The target is mitochondrial cytochrome c oxidase subunit 12, with this sequence: MSEQEDQEAPKQFTFGTVGFDARFPNTNQTKHCFQSYIDYFRCIKAKGEDFVPCKQFWHAYQSLCPMEWVERWDEQRENGTFPAPI

The starting design is a 93-residue minibinder: SRMEELRRIVRRHIPKFERLREEAAGNPKLARIYARIIKTMEKLLKTEDDERILIRLHYIGRLMRRAIRAAGGNSGEVRRVVEEFVEEVERLQ

A model of the two together, with the target as the first chain:
Amino acid sequence: MSEQEDQEAPKQFTFGTVGFDARFPNTNQTKHCFQSYIDYFRCIKAKGEDFVPCKQFWHAYQSLCPMEWVERWDEQRENGTFPAPI
Amino acid sequence: SRMEELRRIVRRHIPKFERLREEAAGNPKLARIYARIIKTMEKLLKTEDDERILIRLHYIGRLMRRAIRAAGGNSGEVRRVVEEFVEEVERLQ
Repeated sequence: MSEQEDQEAPKQFTFGTVGFDARFPNTNQTKHCFQSYIDYFRCIKAKGEDFVPCKQFWHAYQSLCPMEWVERWDEQRENGTFPAPI
Repeated sequence: SRMEELRRIVRRHIPKFERLREEAAGNPKLARIYARIIKTMEKLLKTEDDERILIRLHYIGRLMRRAIRAAGGNSGEVRRVVEEFVEEVERLQ
């Protein structure tokens, strides 16, 4: 976990988890994270990767989801074992 | 521009991941991760939309973390290659 440094110009190339707190126990945020992840991949499958409105879902799940969950879900999608329809 | 600098960094690193993939022939899971890194880097180089480039770059970062874990106790070389890539990219900020 880390405190990314601050602030000046926009930071587009950061690889670490953005500001997530290890105490992320809120069940509603967990569902919002998961739904945003699903919505992104459903959106780009239906509309194409360049469809601008899909990006709202990407930004949401990047902001809400712990990186370890996203890594696991990426692997599950690649392997065909993801637990929801995409 | 920063995107052209990013493309140059990515282009320089593709051969390094190709060599890593060849060396991982005895570890099929790891070799597949390297193949996906290479493919995503190649897609990034063909991408014109800046935000789409950044989305692909984030995915590359996650794949690199997965590769390091899959390499296990034999991760020294991939860590070095990954650390070099990340350091070069982060200097663009």

The site is mostly helical. It includes the target's aromatic Y40, W58, H59 and Y61, along with K55, Q62, M67, V70 and N79, and an acidic stretch of E68, E71, D74, E75 and E78. A loop adds E49 and D50. The binder faces this surface mainly with its third helix. All structures and effects described here come from computer prediction, and none is measured. Each mutant is made from the running best, initially the starting design, and compared with it.

What happens when R56E and R69P are made in the binder's third helix? The pair is predicted to be deleterious. Binder R56 and R69 form salt bridges with target E49 and E71, respectively, and without them the mutant has no reliable docked position. Glutamate could repel the acidic loop and proline could disrupt the helix, but their effects cannot be separated.

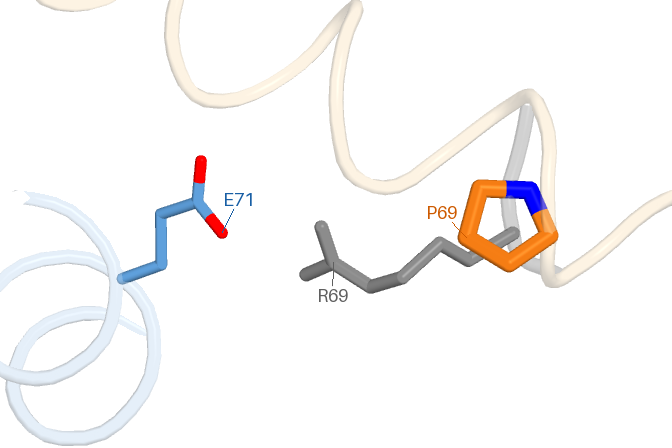
R69P near target E71, overlaid on the earlier pose, with the old side chain gray, the new one orange and target residues blue. Only one of the repeated predictions is pictured each time, with dashes for its possible hydrogen bonds; the description keeps to bonds found in a majority of the models.

How does the binder fare with R52L and E88R? Predicted affinity increases greatly, and this mutant becomes the running best. In helix 3, leucine gives up arginine's salt bridge with target E49 but still rests against that residue. Position 88, in helix 4, makes no lasting contact either way. The binder repositions and its E51 gains packing against target H59, so a better overall fit may outweigh the lost bridge, though neither edit can take sole credit.

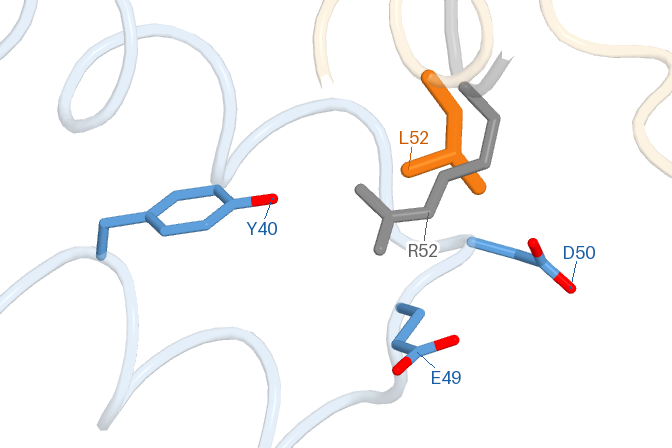
R52L with target Y40, E49 and D50.

What does F85S do in the binder's fourth helix? It is predicted to be beneficial and is carried forward. Neither the bulky phenylalanine nor the small, polar serine keeps hold of the target. The pose moves, but direct contacts do not explain the gain.

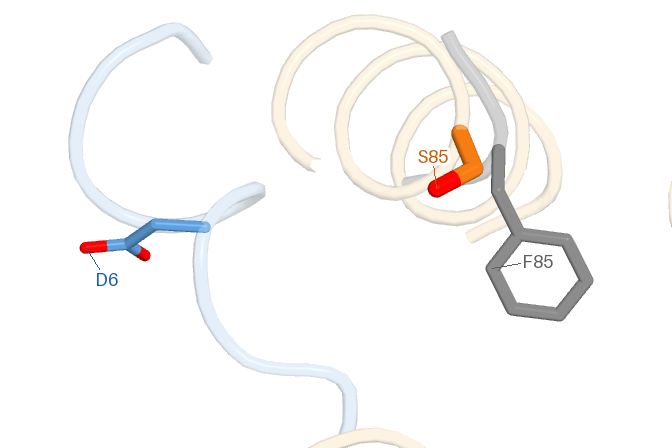
F85S with target D6.

What comes of L54H and I55L, side by side in helix 3? Together they are predicted to be highly damaging. In the running best, both binder residues lie against target W58, whereas the mutant cannot be placed with confidence. The flat indole ring plausibly needs a well-fitted nonpolar partner, and these edits alter both polarity and branching.

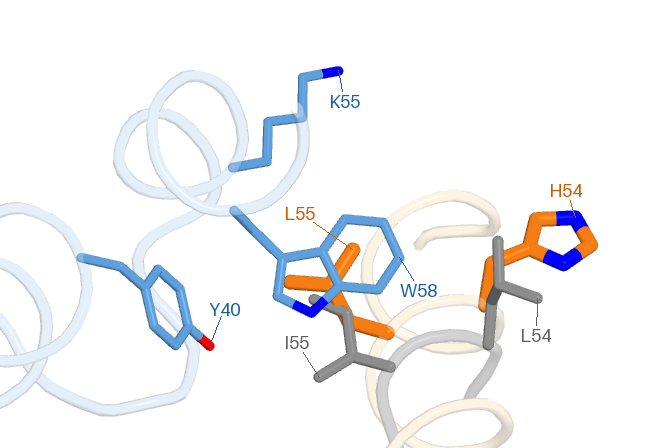
L54H and I55L with target Y40, K55 and W58.

How do I55Y, R69Q, V89L and E90L work together? Predicted affinity decreases sharply, and no dependable pose emerges. Tyrosine puts a larger ring where binder I55 meets target W58, and glutamine removes the charge that pairs binder R69 with target E71. Either could matter. Binder V89 and E90, in helix 4, have no consistent target contacts to lose in the running best.

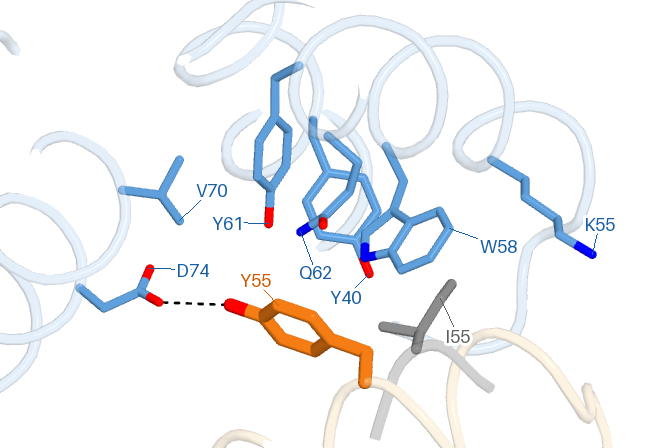
I55Y with nearby target residues, including W58, Y61 and Q62.

What is the effect of E51P with R65K, both in helix 3? The combination is predicted to be strongly deleterious, leaving the binding pose uncertain. Binder E51 ordinarily packs against target K55 and H59 and hydrogen-bonds to the latter, which proline's side chain cannot do. Binder R65 lies along target M67 and forms a salt bridge with E71. Lysine keeps the charge but has less reach and lacks arginine's flat, multiply hydrogen-bonding tip.

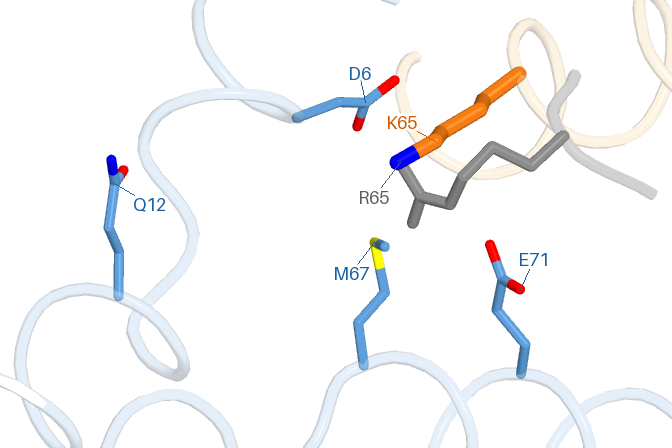
R65K with target D6, Q12, M67 and E71.

And if the binder receives R65W and V86N? A large decrease in affinity is predicted. Tryptophan holds neither target M67 nor E71, while position 86 in helix 4 remains without a stable contact. In the shifted pose, binder R62 and R66 gain salt bridges to target E71, and R66 also to E75. However, binder Y59 loses its packing on target D74, and R62 its packing on V70 and E71. Extra charge pairs apparently do not replace the original fit.

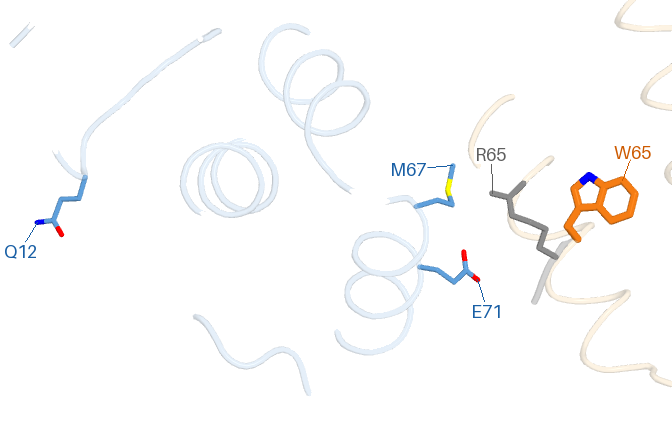
R65W with target Q12, M67 and E71.

Where do L57H, R62F, R65A and E90R leave the design? This mutant is predicted to be very damaging and has no trustworthy pose. Binder R62 normally hydrogen-bonds to target Q62, packs against V70 and E71, and pairs with D74. Phenylalanine cannot supply those polar bonds, and alanine at 65 is too short to replace arginine on target M67 and E71. Binder L57 and E90 lack persistent contacts beforehand, so the lost arginines are the likelier cause.

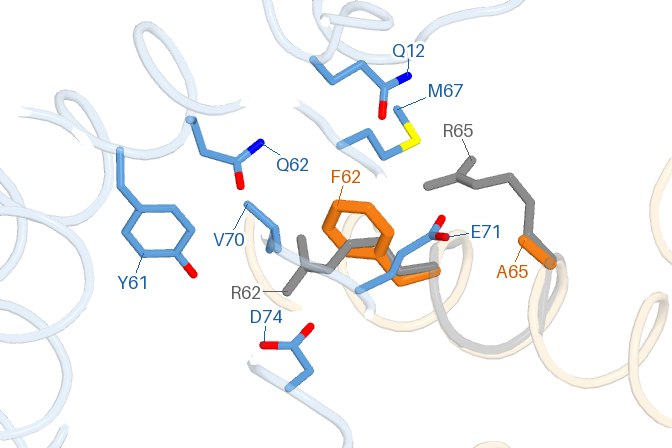
R62F and R65A overlaid on the earlier pose, near target Q62, M67, V70, E71 and D74.

What does R65Q do on its own? Predicted affinity falls steeply. The shorter, uncharged glutamine keeps neither the packing on target M67 nor the salt bridge to E71. As the binder shifts, its Y59 also loses packing on target D74, and its R62 on E71. This isolated edit suggests that R65 helps hold its neighbors in place.

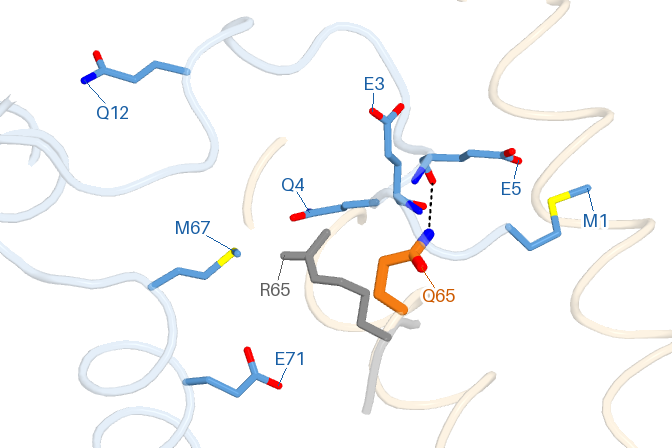
R65Q with nearby target residues, including Q12, M67 and E71.

How does the design respond to L52Y and L57A in helix 3? The pair is predicted to be deleterious. Where leucine 52 touches target E49, tyrosine spreads across Y40, E49, D50, F51 and K55 and hydrogen-bonds to the F51 backbone. The pose changes, with binder K43 and R56 making new contacts to target E49. Position 57 has no firm contact before or after. The added contacts do not explain the decline, which might reflect the altered pose or poorer packing within the binder.

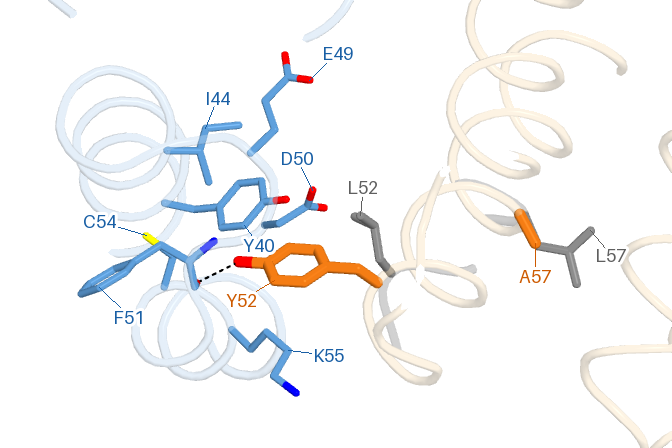
L52Y and L57A with target residues including Y40, E49, D50, F51 and K55.

What follows from R32K in helix 2 and V82A in helix 4? They are predicted to be advantageous, and both join the running best. One keeps a positive charge and the other trims a nonpolar side chain. The binder shifts, but neither position engages the target consistently before or after, so the contacts leave the improvement unexplained.

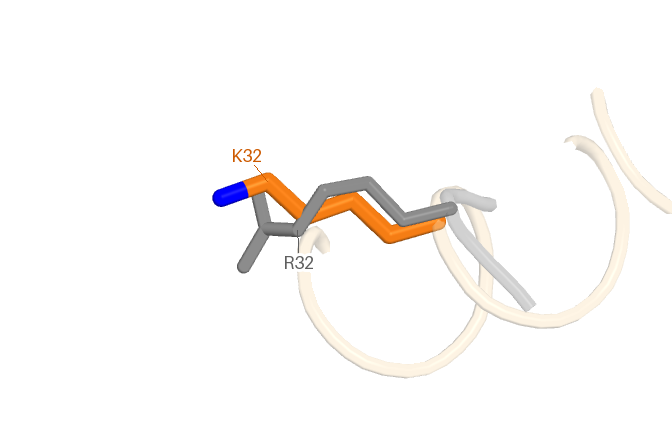
R32K, with no target residue close enough to be drawn.

What about the adjacent edits R65N and R66K? Predicted affinity drops heavily, and the mutant finds no convincing placement. Asparagine is short and uncharged, a poor substitute for binder R65 on target M67 and E71. Binder R66 rests on target E75 and forms a salt bridge with E78, but whether lysine alone could do that job remains open.

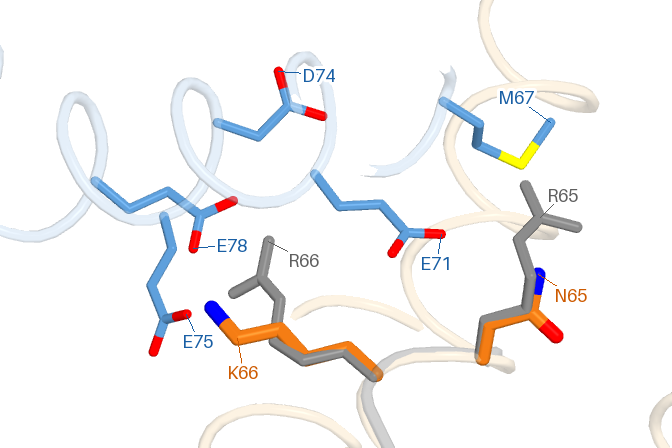
R65N and R66K overlaid on the earlier pose, with target M67, E71, D74, E75 and E78.

How does helix 3 take I55E, R56K, R62N and R65Y? The set is predicted to be severely damaging, with no well-defined pose. It puts an acid where isoleucine meets target W58, shortens a partner of target E49, and removes the arginines that pair with target D74 and E71 and pack on M67. So many changes prevent singling out one cause.

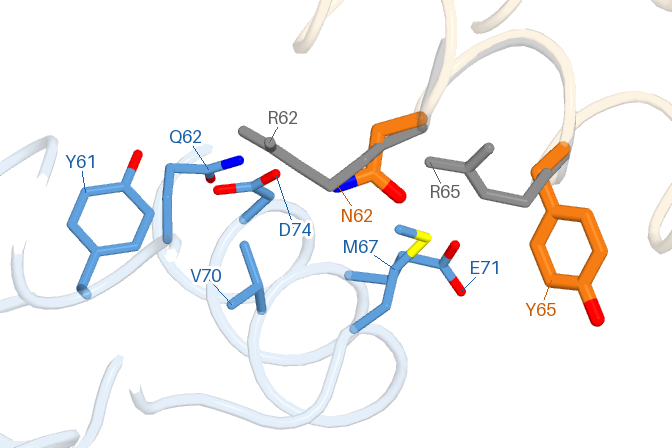
R62N and R65Y overlaid on the earlier pose, near target Q62, M67, V70, E71 and D74.

What results from K29R in helix 2 together with R65W? The predicted effect is strongly deleterious. Binder K29 only grazes target E75, while arginine forms a salt bridge there. Tryptophan 65, however, leaves target M67 and E71 for E8, A9 and P10. The displaced binder gains packing on target D50, K55 and F13, but its Y59 loses D74. As with the earlier tryptophan mutant, new contacts do not seem to compensate for R65.

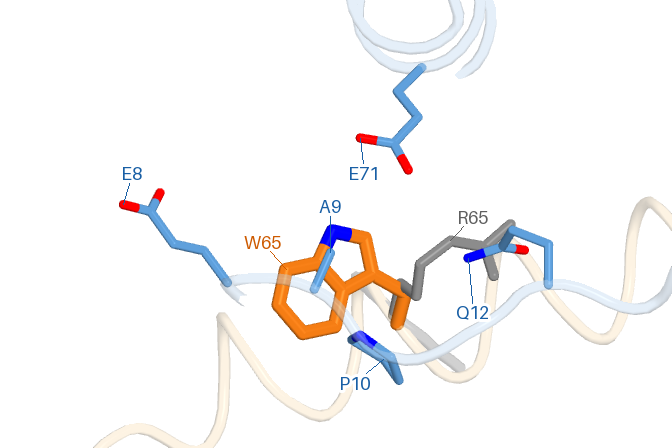
R65W near target E8, A9, P10, Q12 and E71, with the old binder overlaid on the new pose.

What happens with R56A and R65K? Predicted affinity decreases greatly, and the docking becomes unreliable. Alanine cannot maintain binder R56's salt bridge to target E49, and lysine again replaces the arginine on target M67 and E71. Both mutants containing R65K suggest that charge alone is insufficient, although neither isolates that edit.

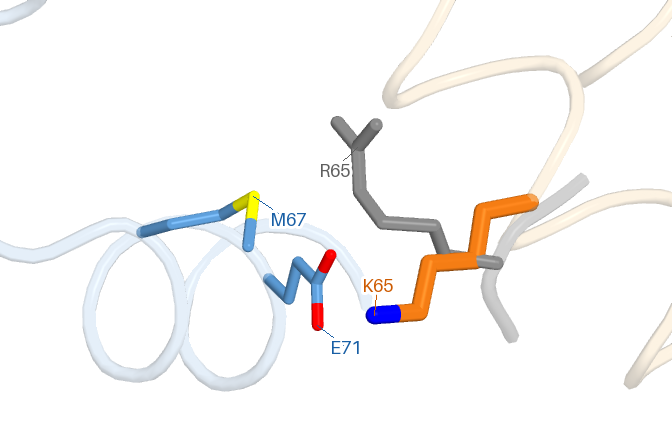
R65K with target M67 and E71.

How do K16L, R36L, E42N and V86T play out? The group is predicted to be beneficial and becomes the running best. In helix 2, leucine 36 keeps arginine's packing on target E78 without the salt bridge. Nearby, binder K29 gains a salt bridge to target E75, and binder K32 a hydrogen bond to target N79. Positions 16, 42 and 86 make no sustained contacts. Helix 2 may sit better, but the gain belongs to the group.

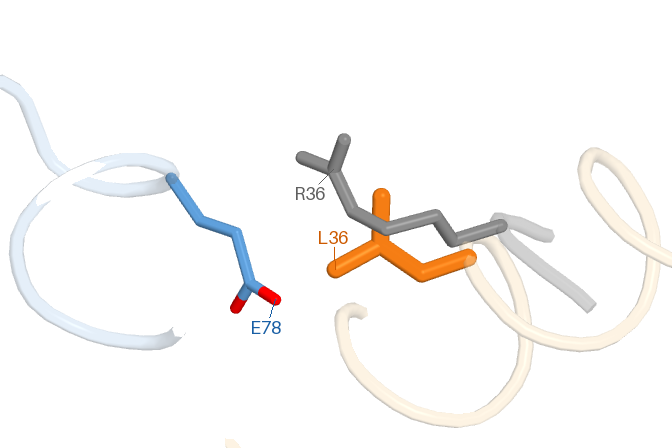
R36L with target E78.

What do K43R in helix 2 and E51D in helix 3 change? They are predicted to be neutral, so the running best stands. Arginine 43 keeps lysine's salt bridge to target E49 and adds packing there and a bridge to D50. The shorter aspartate 51 lets go of target H59 and pairs with K55. Binder D49 and L52 gain packing on target V52, while binder D49 loses its bridge to target K55 and binder R56 trades its bridge to E49 for a backbone hydrogen bond. These exchanges appear to balance.

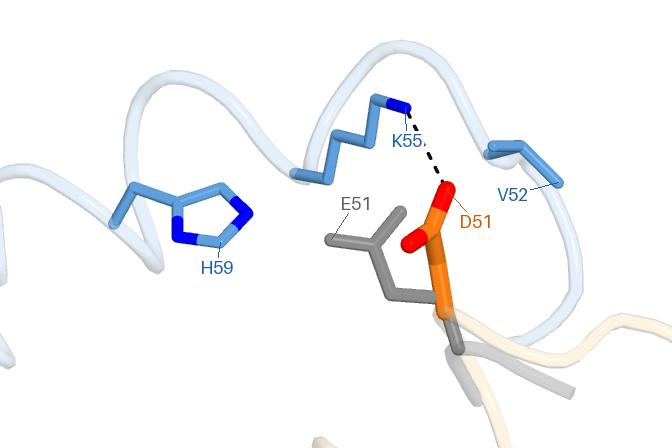
E51D with target V52, K55 and H59.

The best design overall carries K16L, R32K, R36L, E42N, R52L, V82A, F85S, V86T and E88R. Its interface is confidently modelled, and its predicted affinity is far above that of the start. Its sequence is: SRMEELRRIVRRHIPLFERLREEAAGNPKLAKIYALIIKTMNKLLKTEDDELILIRLHYIGRLMRRAIRAAGGNSGEVRRVAEESTERVERLQ

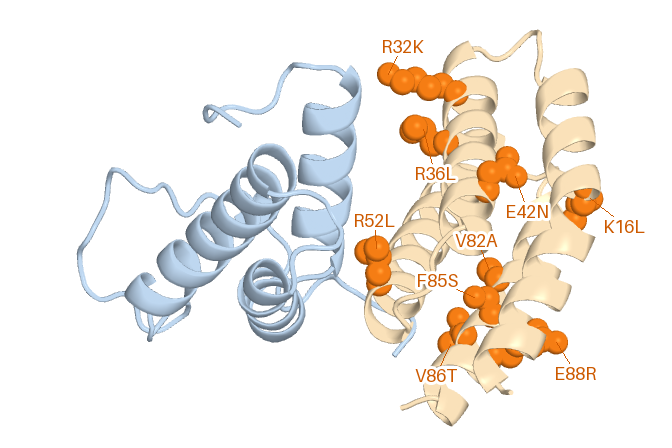
The final complex, with the target pale blue, the binder pale orange and side chains that differ from the start as orange spheres.

The predictions favor a third helix that presents long, basic side chains to the target's acidic stretch. The clearest case is arginine at binder position 65, against target M67 and E71, since every mutant replacing it fares much worse. Binder R62, R66 and R69 pair with target D74, E78 and E71, respectively, and binder Y59 packs on D74 and hydrogen-bonds to E78. Binder I55 and H58 cover target W58, where mutants altering the aliphatic residue at 55 all do badly, though always with other edits.

At the edges, the favored design places binder K43 and R56 by target E49, acidic D49 and E51 by target K55 and H59, and K29 and K32 by target E75 and N79. Leucine serves at binder positions 36 and 52, so not every nearby acid needs its own salt bridge, and edits away from the contacts can also help. The predictions argue against removing the central arginines, against proline in helix 3 (tried only in combinations), and against adding bulky rings merely to gain contacts.